Interviewer: The target is a bacterial glyoxalase, with this sequence: MGFEGWKALKTGARSVTDQCQDALPRPVLSSTSAQLFVADIGASCDFFAAKLGFTVDFVYGDPPFYGQVIRDKARLGLRMVCEPVFVGDIRKREHLLSASITVDTADEIKQLFLSFQAKGVPFHQALRKEPWGARNFIVLDPDGNLILFAGPAD

The starting minibinder is: GREYEPDEGEKESWEDMVEFAKEKGLLDQYLANLKANPDKLEAVIDYLEENGSRILEEVRRRLKQ

Backbone model:
């Protein structure tokens, strides 16, 4: 129902439109999350928890076909697939990011990189400084998903 | 994949990472991880030499241990 449908309703209830404009705040989009395609929910949960320090929020299904991992404000969905979603090596070759995660400070992005490196995390891209003042690296998960982690350079 | 060929953005992070790792007491661990890729360790050392980085002596001392 568009605003024109709202006007049609307004002919019979004009104060409703005015009350909505006066009384109700604009809807706020509170969050977004990426979904990663994975072959094995359990293996992905183990990777994100043991290597990247996420917590498994939930796993759904018997056998499992969906799950969610969280760390602080970062949330990722895990969607099981029975066969490869992407043809060949296009994700790696074209640097197709599945998710982007931000930290607030230069110290945090550097510390995060060191901690992941110590855990033996595979990297598609090592920590680098970008010309526009960011530092980032890209993690490779067990299924070939590329996950960017970014923060300020300084 | 390809031979190890870091771009300038990656190279620019190396001195800062060595300094940061030393500050946090993680320099030995960072260097140990770099040793797992000798080409990368050598590239980091060469970069520190080319830029006259003062931290190079600390890096060399830790690698001898």
């Amino acid at each position: 129902m568009g605003f024109e449908g709202w006007k049609a309703l307004k002919t019979g209830a004009r104060s409703v439109t005015d009350q909505c404009q006066d009384a109700l705040p604009r809807p706020v989009l509170s969050s977004t999350s990426a979904q990663l395609f994975v072959a094995d929910i359990g293996a992905s949960c183990d990777f994100f928890a043991a290597k990247l320090g996420f917590t498994v929020d939930f796993v759904y299904g018997d056998p499992p076909f969906y799950g969610q991992v969280i760390r602080d404000k970062a949330r990722l969905g895990l969607r099981m697939v029975c066969e490869p979603v992407f043809v060949g090596d296009i994700r790696k070759r074209e640097h197709l990011l599945s998710a982007s995660i931000t930290v607030d400070t230069a110290d945090e992005i550097k510390q995060l990189f060191l901690s992941f490196q110590a855990k033996g995390v595979p990297f598609h891209q090592a920590l680098r400084k970008e010309p526009w003042g960011a530092r980032n690296f890209i993690v490779l998960d067990p299924d070939g998903n590329l996950i960017l982690f970014a923060g300020p350079a300084d | 994949g390809r031979e190890y060929e870091p771009d300038e953005g990656e190279k620019e992070s190396w001195e800062d990472m060595v300094e940061f790792a030393k500050e946090k007491g993680l320099l030995d661990q960072y260097l140990a991880n770099l040793k797992a890729n000798p080409d990368k360790l050598e590239a980091v050392i060469d970069y520190l030499e080319e830029n006259g980085s003062r931290i190079l002596e600390e890096v060399r001392r830790r690698l001898k241990q």

Designer: All the structures and outcomes here are model predictions, and none has been checked by experiment.

Interviewer: The first step is p.Ser13Met, in binder helix 1. The serine hydrogen-bonds to the target's Arg135 and the backbone of its Lys129. What happens?

Designer: The mutation is predicted to be strongly advantageous and becomes the baseline. Methionine lies against target Leu127, Arg128, Lys129 and Arg135, while binder Asp16 gains a salt bridge to target Lys110. Lysine and arginine have long hydrocarbon stems, which probably suit a flexible, nonpolar neighbour.

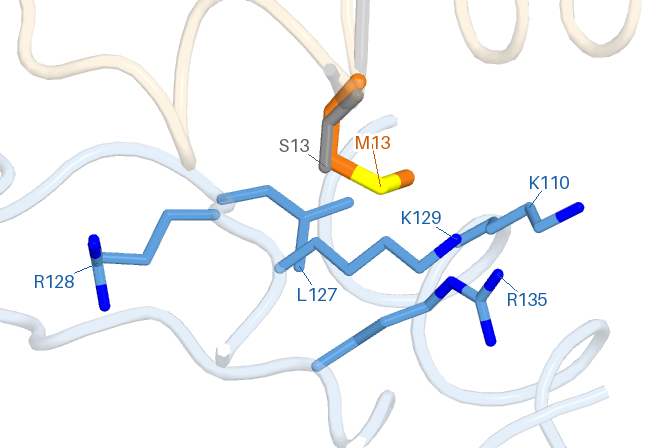
Close-up of p.Ser13Met, with the old side chain gray, the new one orange, and target Lys110, Leu127, Arg128, Lys129 and Arg135 blue. Here and below, any dashes link polar atoms that lie close in one sampled model; the text goes by what most predictions agree on, which may be fewer bonds.

Interviewer: A turn earlier, binder Gly9 shares a backbone hydrogen bond with target Lys129. What about p.Gly9Asn?

Designer: It is predicted to be damaging, so glycine stays. Asparagine keeps that bond and adds contact with target Arg128 and Lys129, which leaves the setback unexplained.

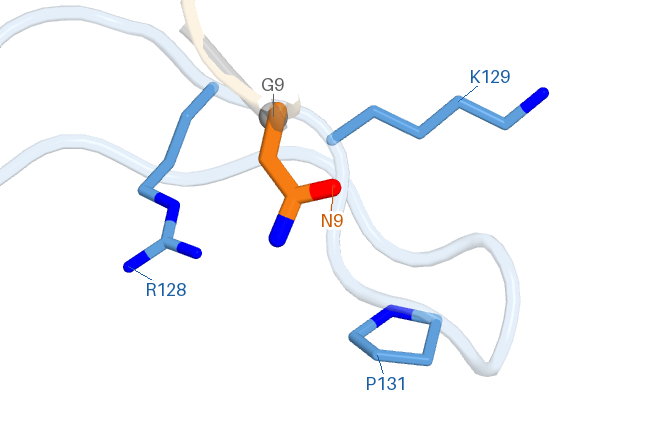
The p.Gly9Asn mutation beside target Arg128, Lys129 and Pro131.

Interviewer: How does p.Ala21Tyr fare, enlarging a helix 1 residue that rests against target Leu114?

Designer: It is predicted to be tolerated, without real gain, and is not kept. Tyrosine touches target Lys110 and Leu114 and hydrogen-bonds to the Lys110 backbone. Binder Met17 and Phe20 both lose touch with Leu114, however, so gains and losses may cancel.

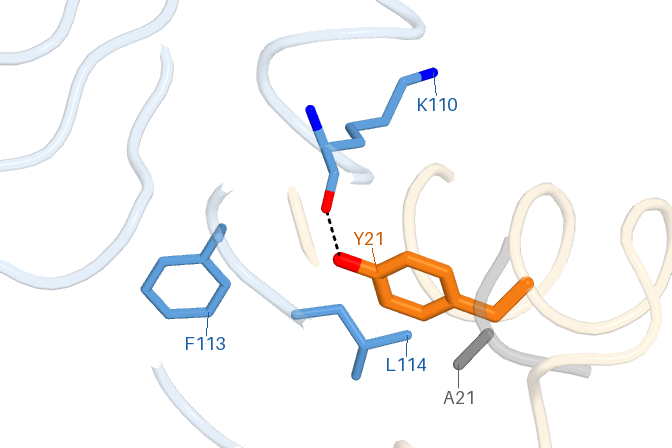
Target Lys110, Phe113 and Leu114 around p.Ala21Tyr.

Interviewer: Binder Asp16, in helix 1, pairs with target Lys110 but sits near the target's similarly charged Asp154. What does p.Asp16Ala do?

Designer: The predicted effect is damaging. Alanine makes no lasting contact with the target, suggesting that the salt bridge is worth more than any relief from repulsion.

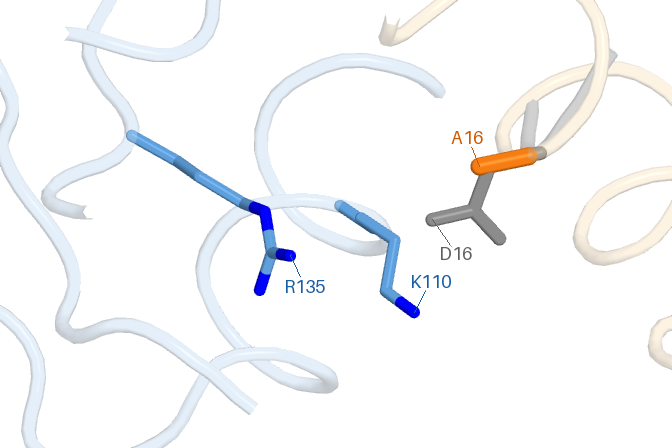
The p.Asp16Ala site with target Lys110 and Arg135.

Interviewer: Next is p.Phe20His. This helix 1 phenylalanine lies across target Asp107, Lys110, Gln111 and Leu114.

Designer: That is predicted to be damaging. Histidine retains only Asp107 and Lys110 from that patch. Its smaller, more polar ring probably covers the target helix less well.

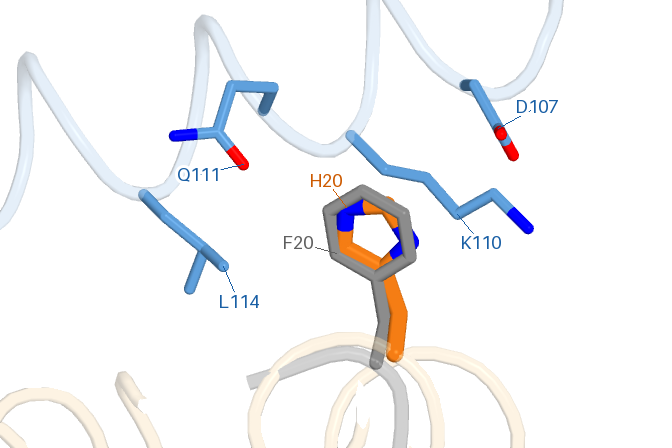
The p.Phe20His mutation with target Asp107, Lys110, Gln111 and Leu114.

Interviewer: Back at the alanine touching target Leu114, what about p.Ala21Leu?

Designer: Leucine is predicted to be severely damaging, and no reliable bound arrangement emerges. Size alone cannot be the cause, since tyrosine is tolerated. Leucine's branched shape may fit poorly, but that is conjecture.

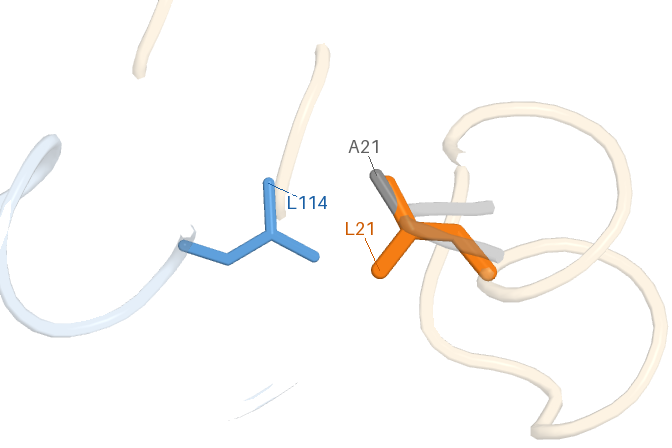
The p.Ala21Leu mutation next to target Leu114.

Interviewer: Binder Met17, in helix 1, nestles among target Lys110, Leu114 and Leu127. What follows from p.Met17Tyr?

Designer: A highly damaging result is predicted, with the binder's placement left uncertain. A rigid ring may be unable to follow a contour that methionine can bend around.

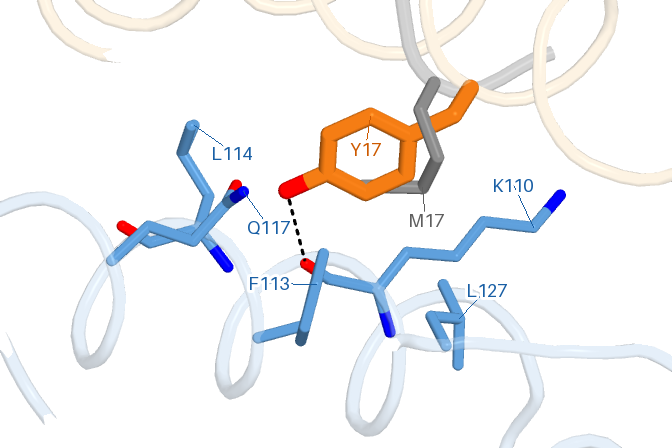
Target Lys110, Phe113, Leu114, Gln117 and Leu127 around p.Met17Tyr.

Interviewer: And p.Asp16Arg, reversing the charge that pairs with target Lys110 near target Asp154?

Designer: It is predicted to be strongly damaging. There is no trustworthy complex to inspect, but arginine would plausibly be repelled by the target's Lys110, Lys129 and Arg135.

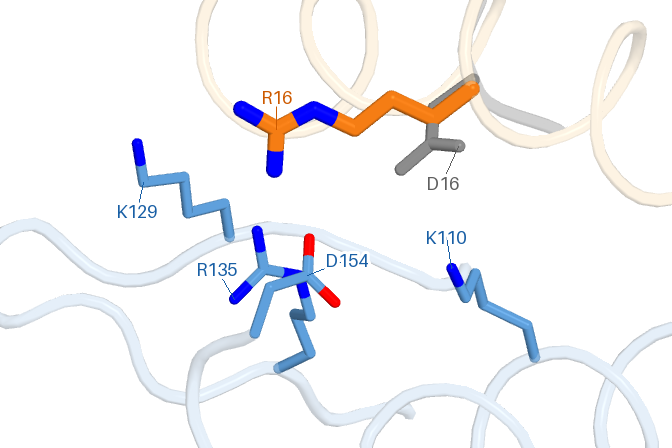
The p.Asp16Arg site with target Lys110, Lys129, Arg135 and Asp154.

Interviewer: Binder Glu12, also in helix 1, only grazes target Lys129. How does p.Glu12Trp do?

Designer: This step is predicted to be damaging, although tryptophan settles against target Lys129 and Pro131. The contacts do not reveal why, and touching more of the target evidently guarantees nothing.

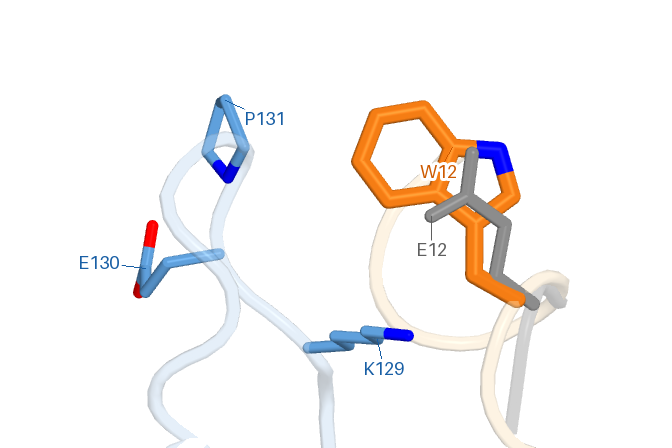
The p.Glu12Trp mutation beside target Lys129, Glu130 and Pro131.

Interviewer: What about p.Phe20Gln, replacing the ring that spans target Asp107, Lys110, Gln111 and Leu114?

Designer: Glutamine is predicted to be severely damaging, and the binder cannot be placed with confidence. Together with the histidine result, this suggests that the patch prefers a broad, nonpolar side chain.

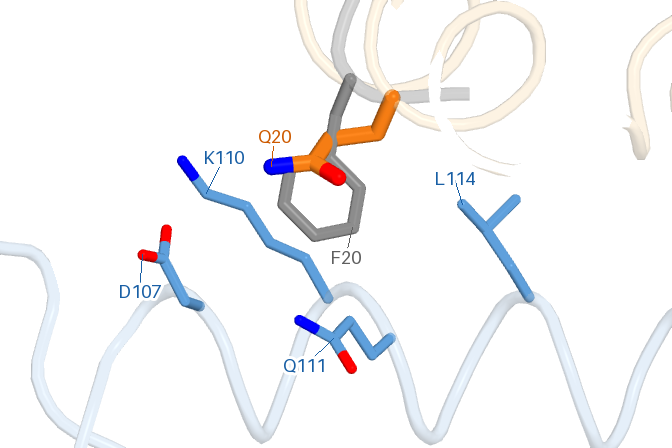
Target Asp107, Lys110, Gln111 and Leu114 around p.Phe20Gln.

Interviewer: Then comes p.Asp16Glu, lengthening the acid that bridges to target Lys110 near target Asp154.

Designer: It is predicted to be advantageous and joins Met13 in the baseline. Glutamate leans on target Lys110 and forms salt bridges with Lys110, Lys129 and Arg135, though Asp154 remains close. The extra methylene apparently carries the charge farther into this basic cluster.

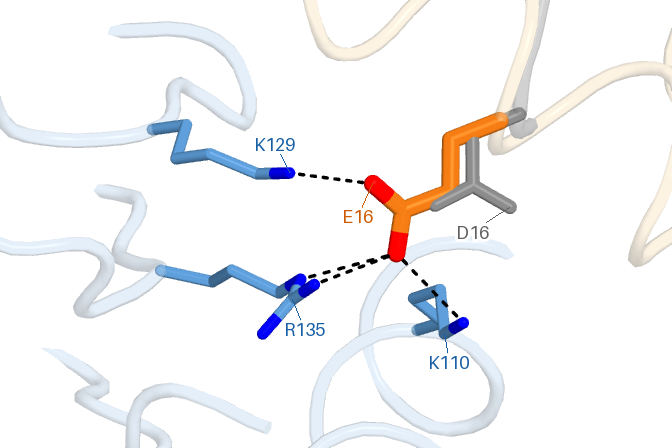
The p.Asp16Glu mutation with target Lys110, Lys129 and Arg135.

Interviewer: What does p.Gly9Tyr do where the binder's backbone bonds to that of target Lys129?

Designer: Tyrosine is predicted to be tolerated, leaving the baseline unchanged. The bond survives and the ring meets target Arg128 and Pro131, while binder Phe20 loses target Leu114. There seems to be room for a side chain here, but little reward.

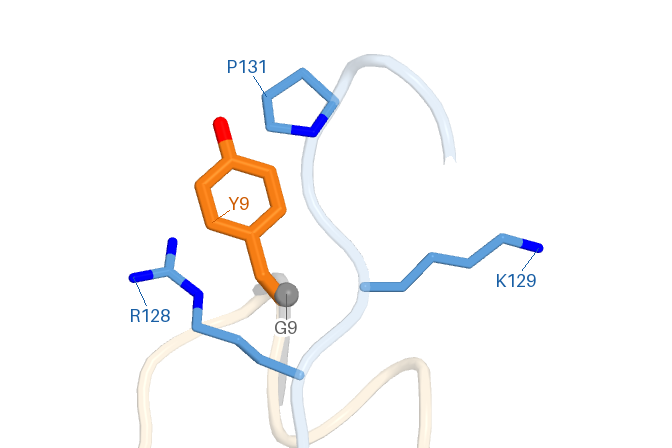
Target Arg128, Lys129 and Pro131 near p.Gly9Tyr.

Interviewer: Binder Glu16 now pairs with target Lys110, Lys129 and Arg135. What happens with p.Glu16Gln?

Designer: The swap is predicted to be damaging. Glutamine hydrogen-bonds to target Lys110 and Arg135 but cannot form salt bridges. Because its shape is so close to glutamate's, the comparison points to the charge itself as valuable.

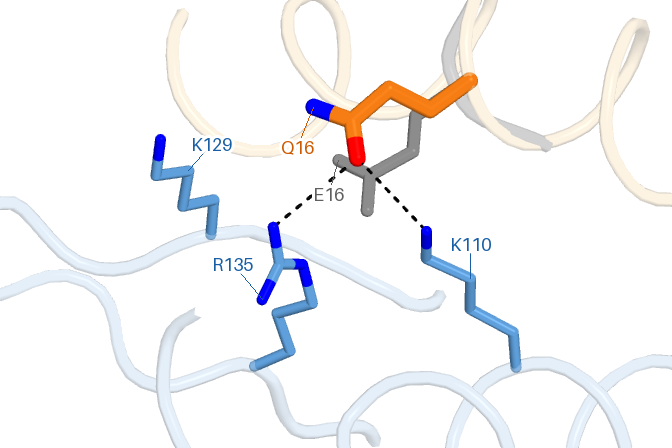
The p.Glu16Gln site with target Lys110, Lys129 and Arg135.

Interviewer: And p.Met17Lys, at the methionine touching target Lys110, Leu114 and Leu127?

Designer: That is predicted to be very damaging, with no dependable binding geometry. Lysine is flexible too, but it would probably put a positive charge against the target's leucines and beside its Lys110.

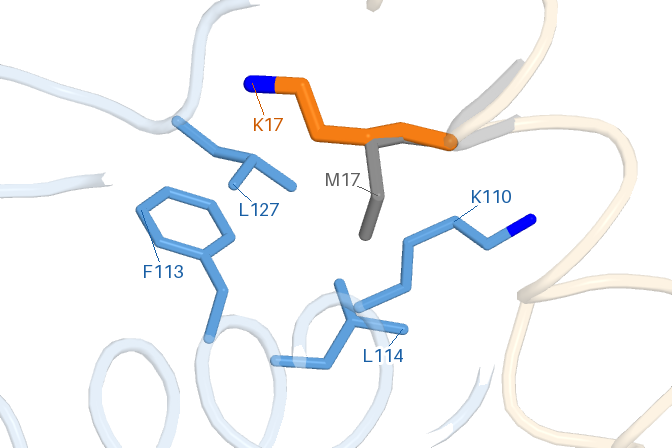
Target Lys110, Phe113, Leu114 and Leu127 around p.Met17Lys.

Interviewer: Binder Arg61, in helix 4, has no stable contact with the target. What about p.Arg61Lys?

Designer: The prediction is neutral, and arginine stays. Lysine makes no lasting contact either, so this charge-preserving swap probably leaves the interface alone.

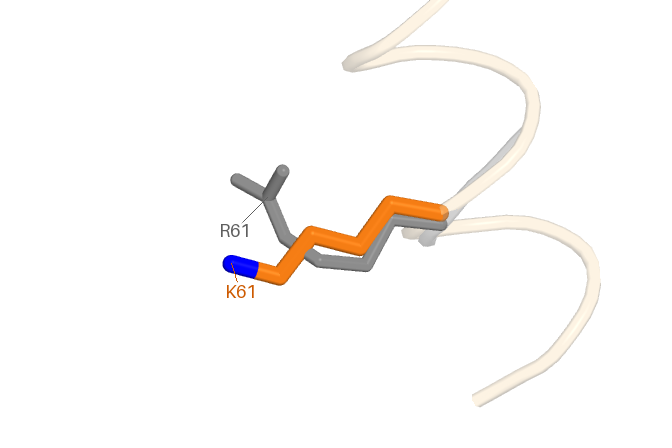
The p.Arg61Lys site, with no target residue near enough to draw.

Interviewer: Next is p.Met13Glu. The methionine currently contacts target Lys110, Leu127, Arg128, Lys129 and Arg135.

Designer: It is predicted to be severely damaging, and no convincing complex results. Despite the positive charges nearby, this position seems to need nonpolar contact with the target's Leu127 and the stems of those basic residues.

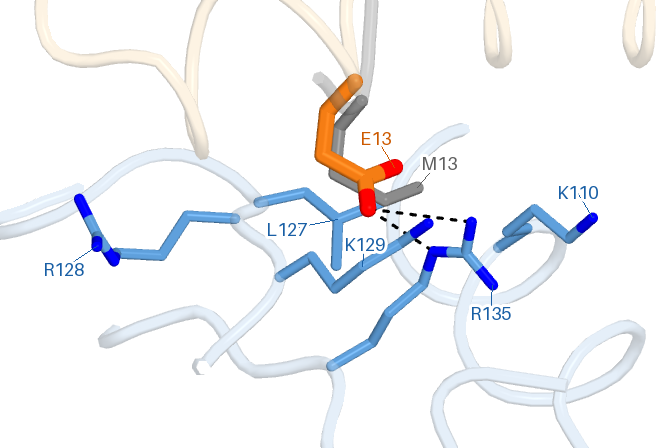
The p.Met13Glu mutation among target Lys110, Leu127, Arg128, Lys129 and Arg135.

Interviewer: How about p.Glu16Lys, at the acid bridging target Lys110, Lys129 and Arg135?

Designer: A strongly damaging effect is predicted. Lysine does pair with target Asp154, but it gives up the former bridges and sits near the positive Arg135. As with arginine here, the charge appears mismatched to the cluster.

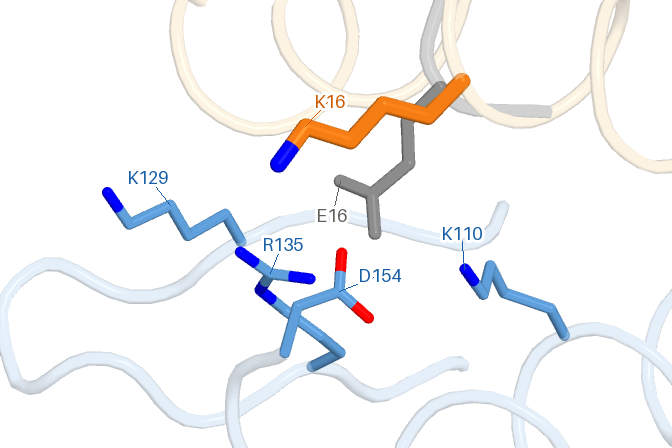
Target Lys110, Lys129, Arg135 and Asp154 around p.Glu16Lys.

Interviewer: Now p.Phe20Gln comes up on the baseline containing Glu16, where the ring still covers target Asp107, Lys110, Gln111 and Leu114. What is the result?

Designer: Again it is predicted to be severely damaging, with the binder's position unresolved. The added salt bridges apparently cannot make up for losing the ring.

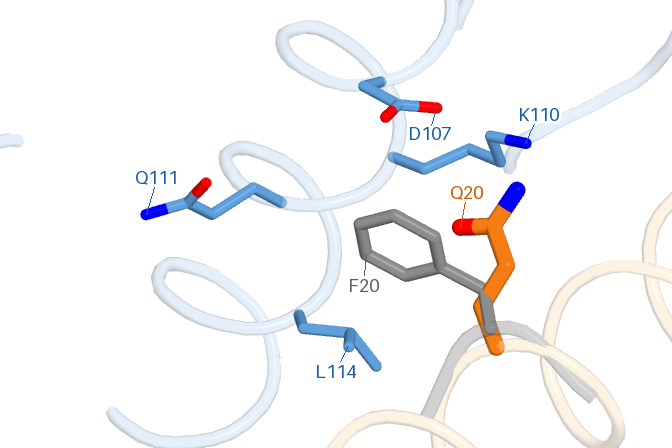
The p.Phe20Gln variant laid onto the earlier design's pose, with target Asp107, Lys110, Gln111 and Leu114.

Interviewer: What does p.Glu12Leu do to the residue that brushes target Lys129?

Designer: It is predicted to be advantageous and enters the baseline. Leucine itself still only skims Lys129. Elsewhere, binder Lys24 gains a salt bridge to target Asp107, binder Gln29 meets target Leu114, and binder Asn33 hydrogen-bonds to that leucine's backbone. Meanwhile, binder Phe20 loses target Leu114, and binder Tyr30 loses target Gln117. The benefit may come from a subtle reseating of the binder, since leucine's own contacts do not explain it.

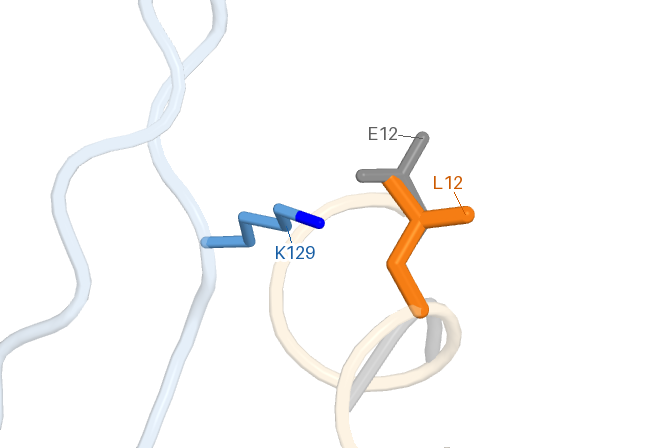
The p.Glu12Leu mutation beside target Lys129.

Interviewer: Which design comes out best overall?

Designer: The one carrying p.Glu12Leu/p.Ser13Met/p.Asp16Glu, a combination predicted to be strongly advantageous over the start, with a confidently modelled interface. Its sequence is: GREYEPDEGEKLMWEEMVEFAKEKGLLDQYLANLKANPDKLEAVIDYLEENGSRILEEVRRRLKQ

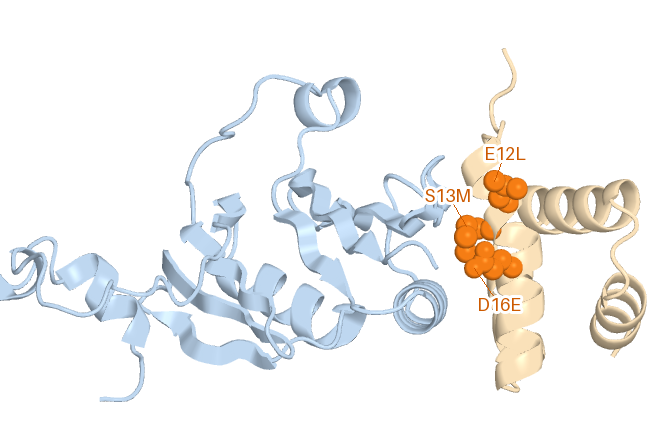
The whole final complex, with the target pale blue, the binder pale orange, and the side chains changed by p.Glu12Leu/p.Ser13Met/p.Asp16Glu as orange spheres.

Interviewer: So what does this target want from a binder?

Designer: The predictions favor a nonpolar face on binder helix 1, with a well-placed acid alongside. Flexible methionine suits position 13, against target Leu127 and the neighbouring basic residues, and position 17, against target Lys110, Leu114 and Leu127. Phenylalanine suits position 20, over the target helix. Position 16 does best with glutamate, which has both the charge and the reach for target Lys110, Lys129 and Arg135.

Around that core, the model favors leucine over glutamate or tryptophan at binder position 12, while neither replacement tried improves on Gly9 or on Ala21. Binder Asp7 and Lys24 pair with target Arg128 and Asp107 respectively, and binder helix 2 gathers around target Leu114, though no mutation tests those binder residues directly.

The predictions argue against an acid at binder position 13, a neutral or especially a positive residue at 16, lysine or tyrosine at 17, polar replacements at 20, asparagine at 9 and leucine at 21. Even on this basic surface, charge appears to help only where it is well placed: glutamate is favored at position 16 and strongly disfavored one turn away, at 13.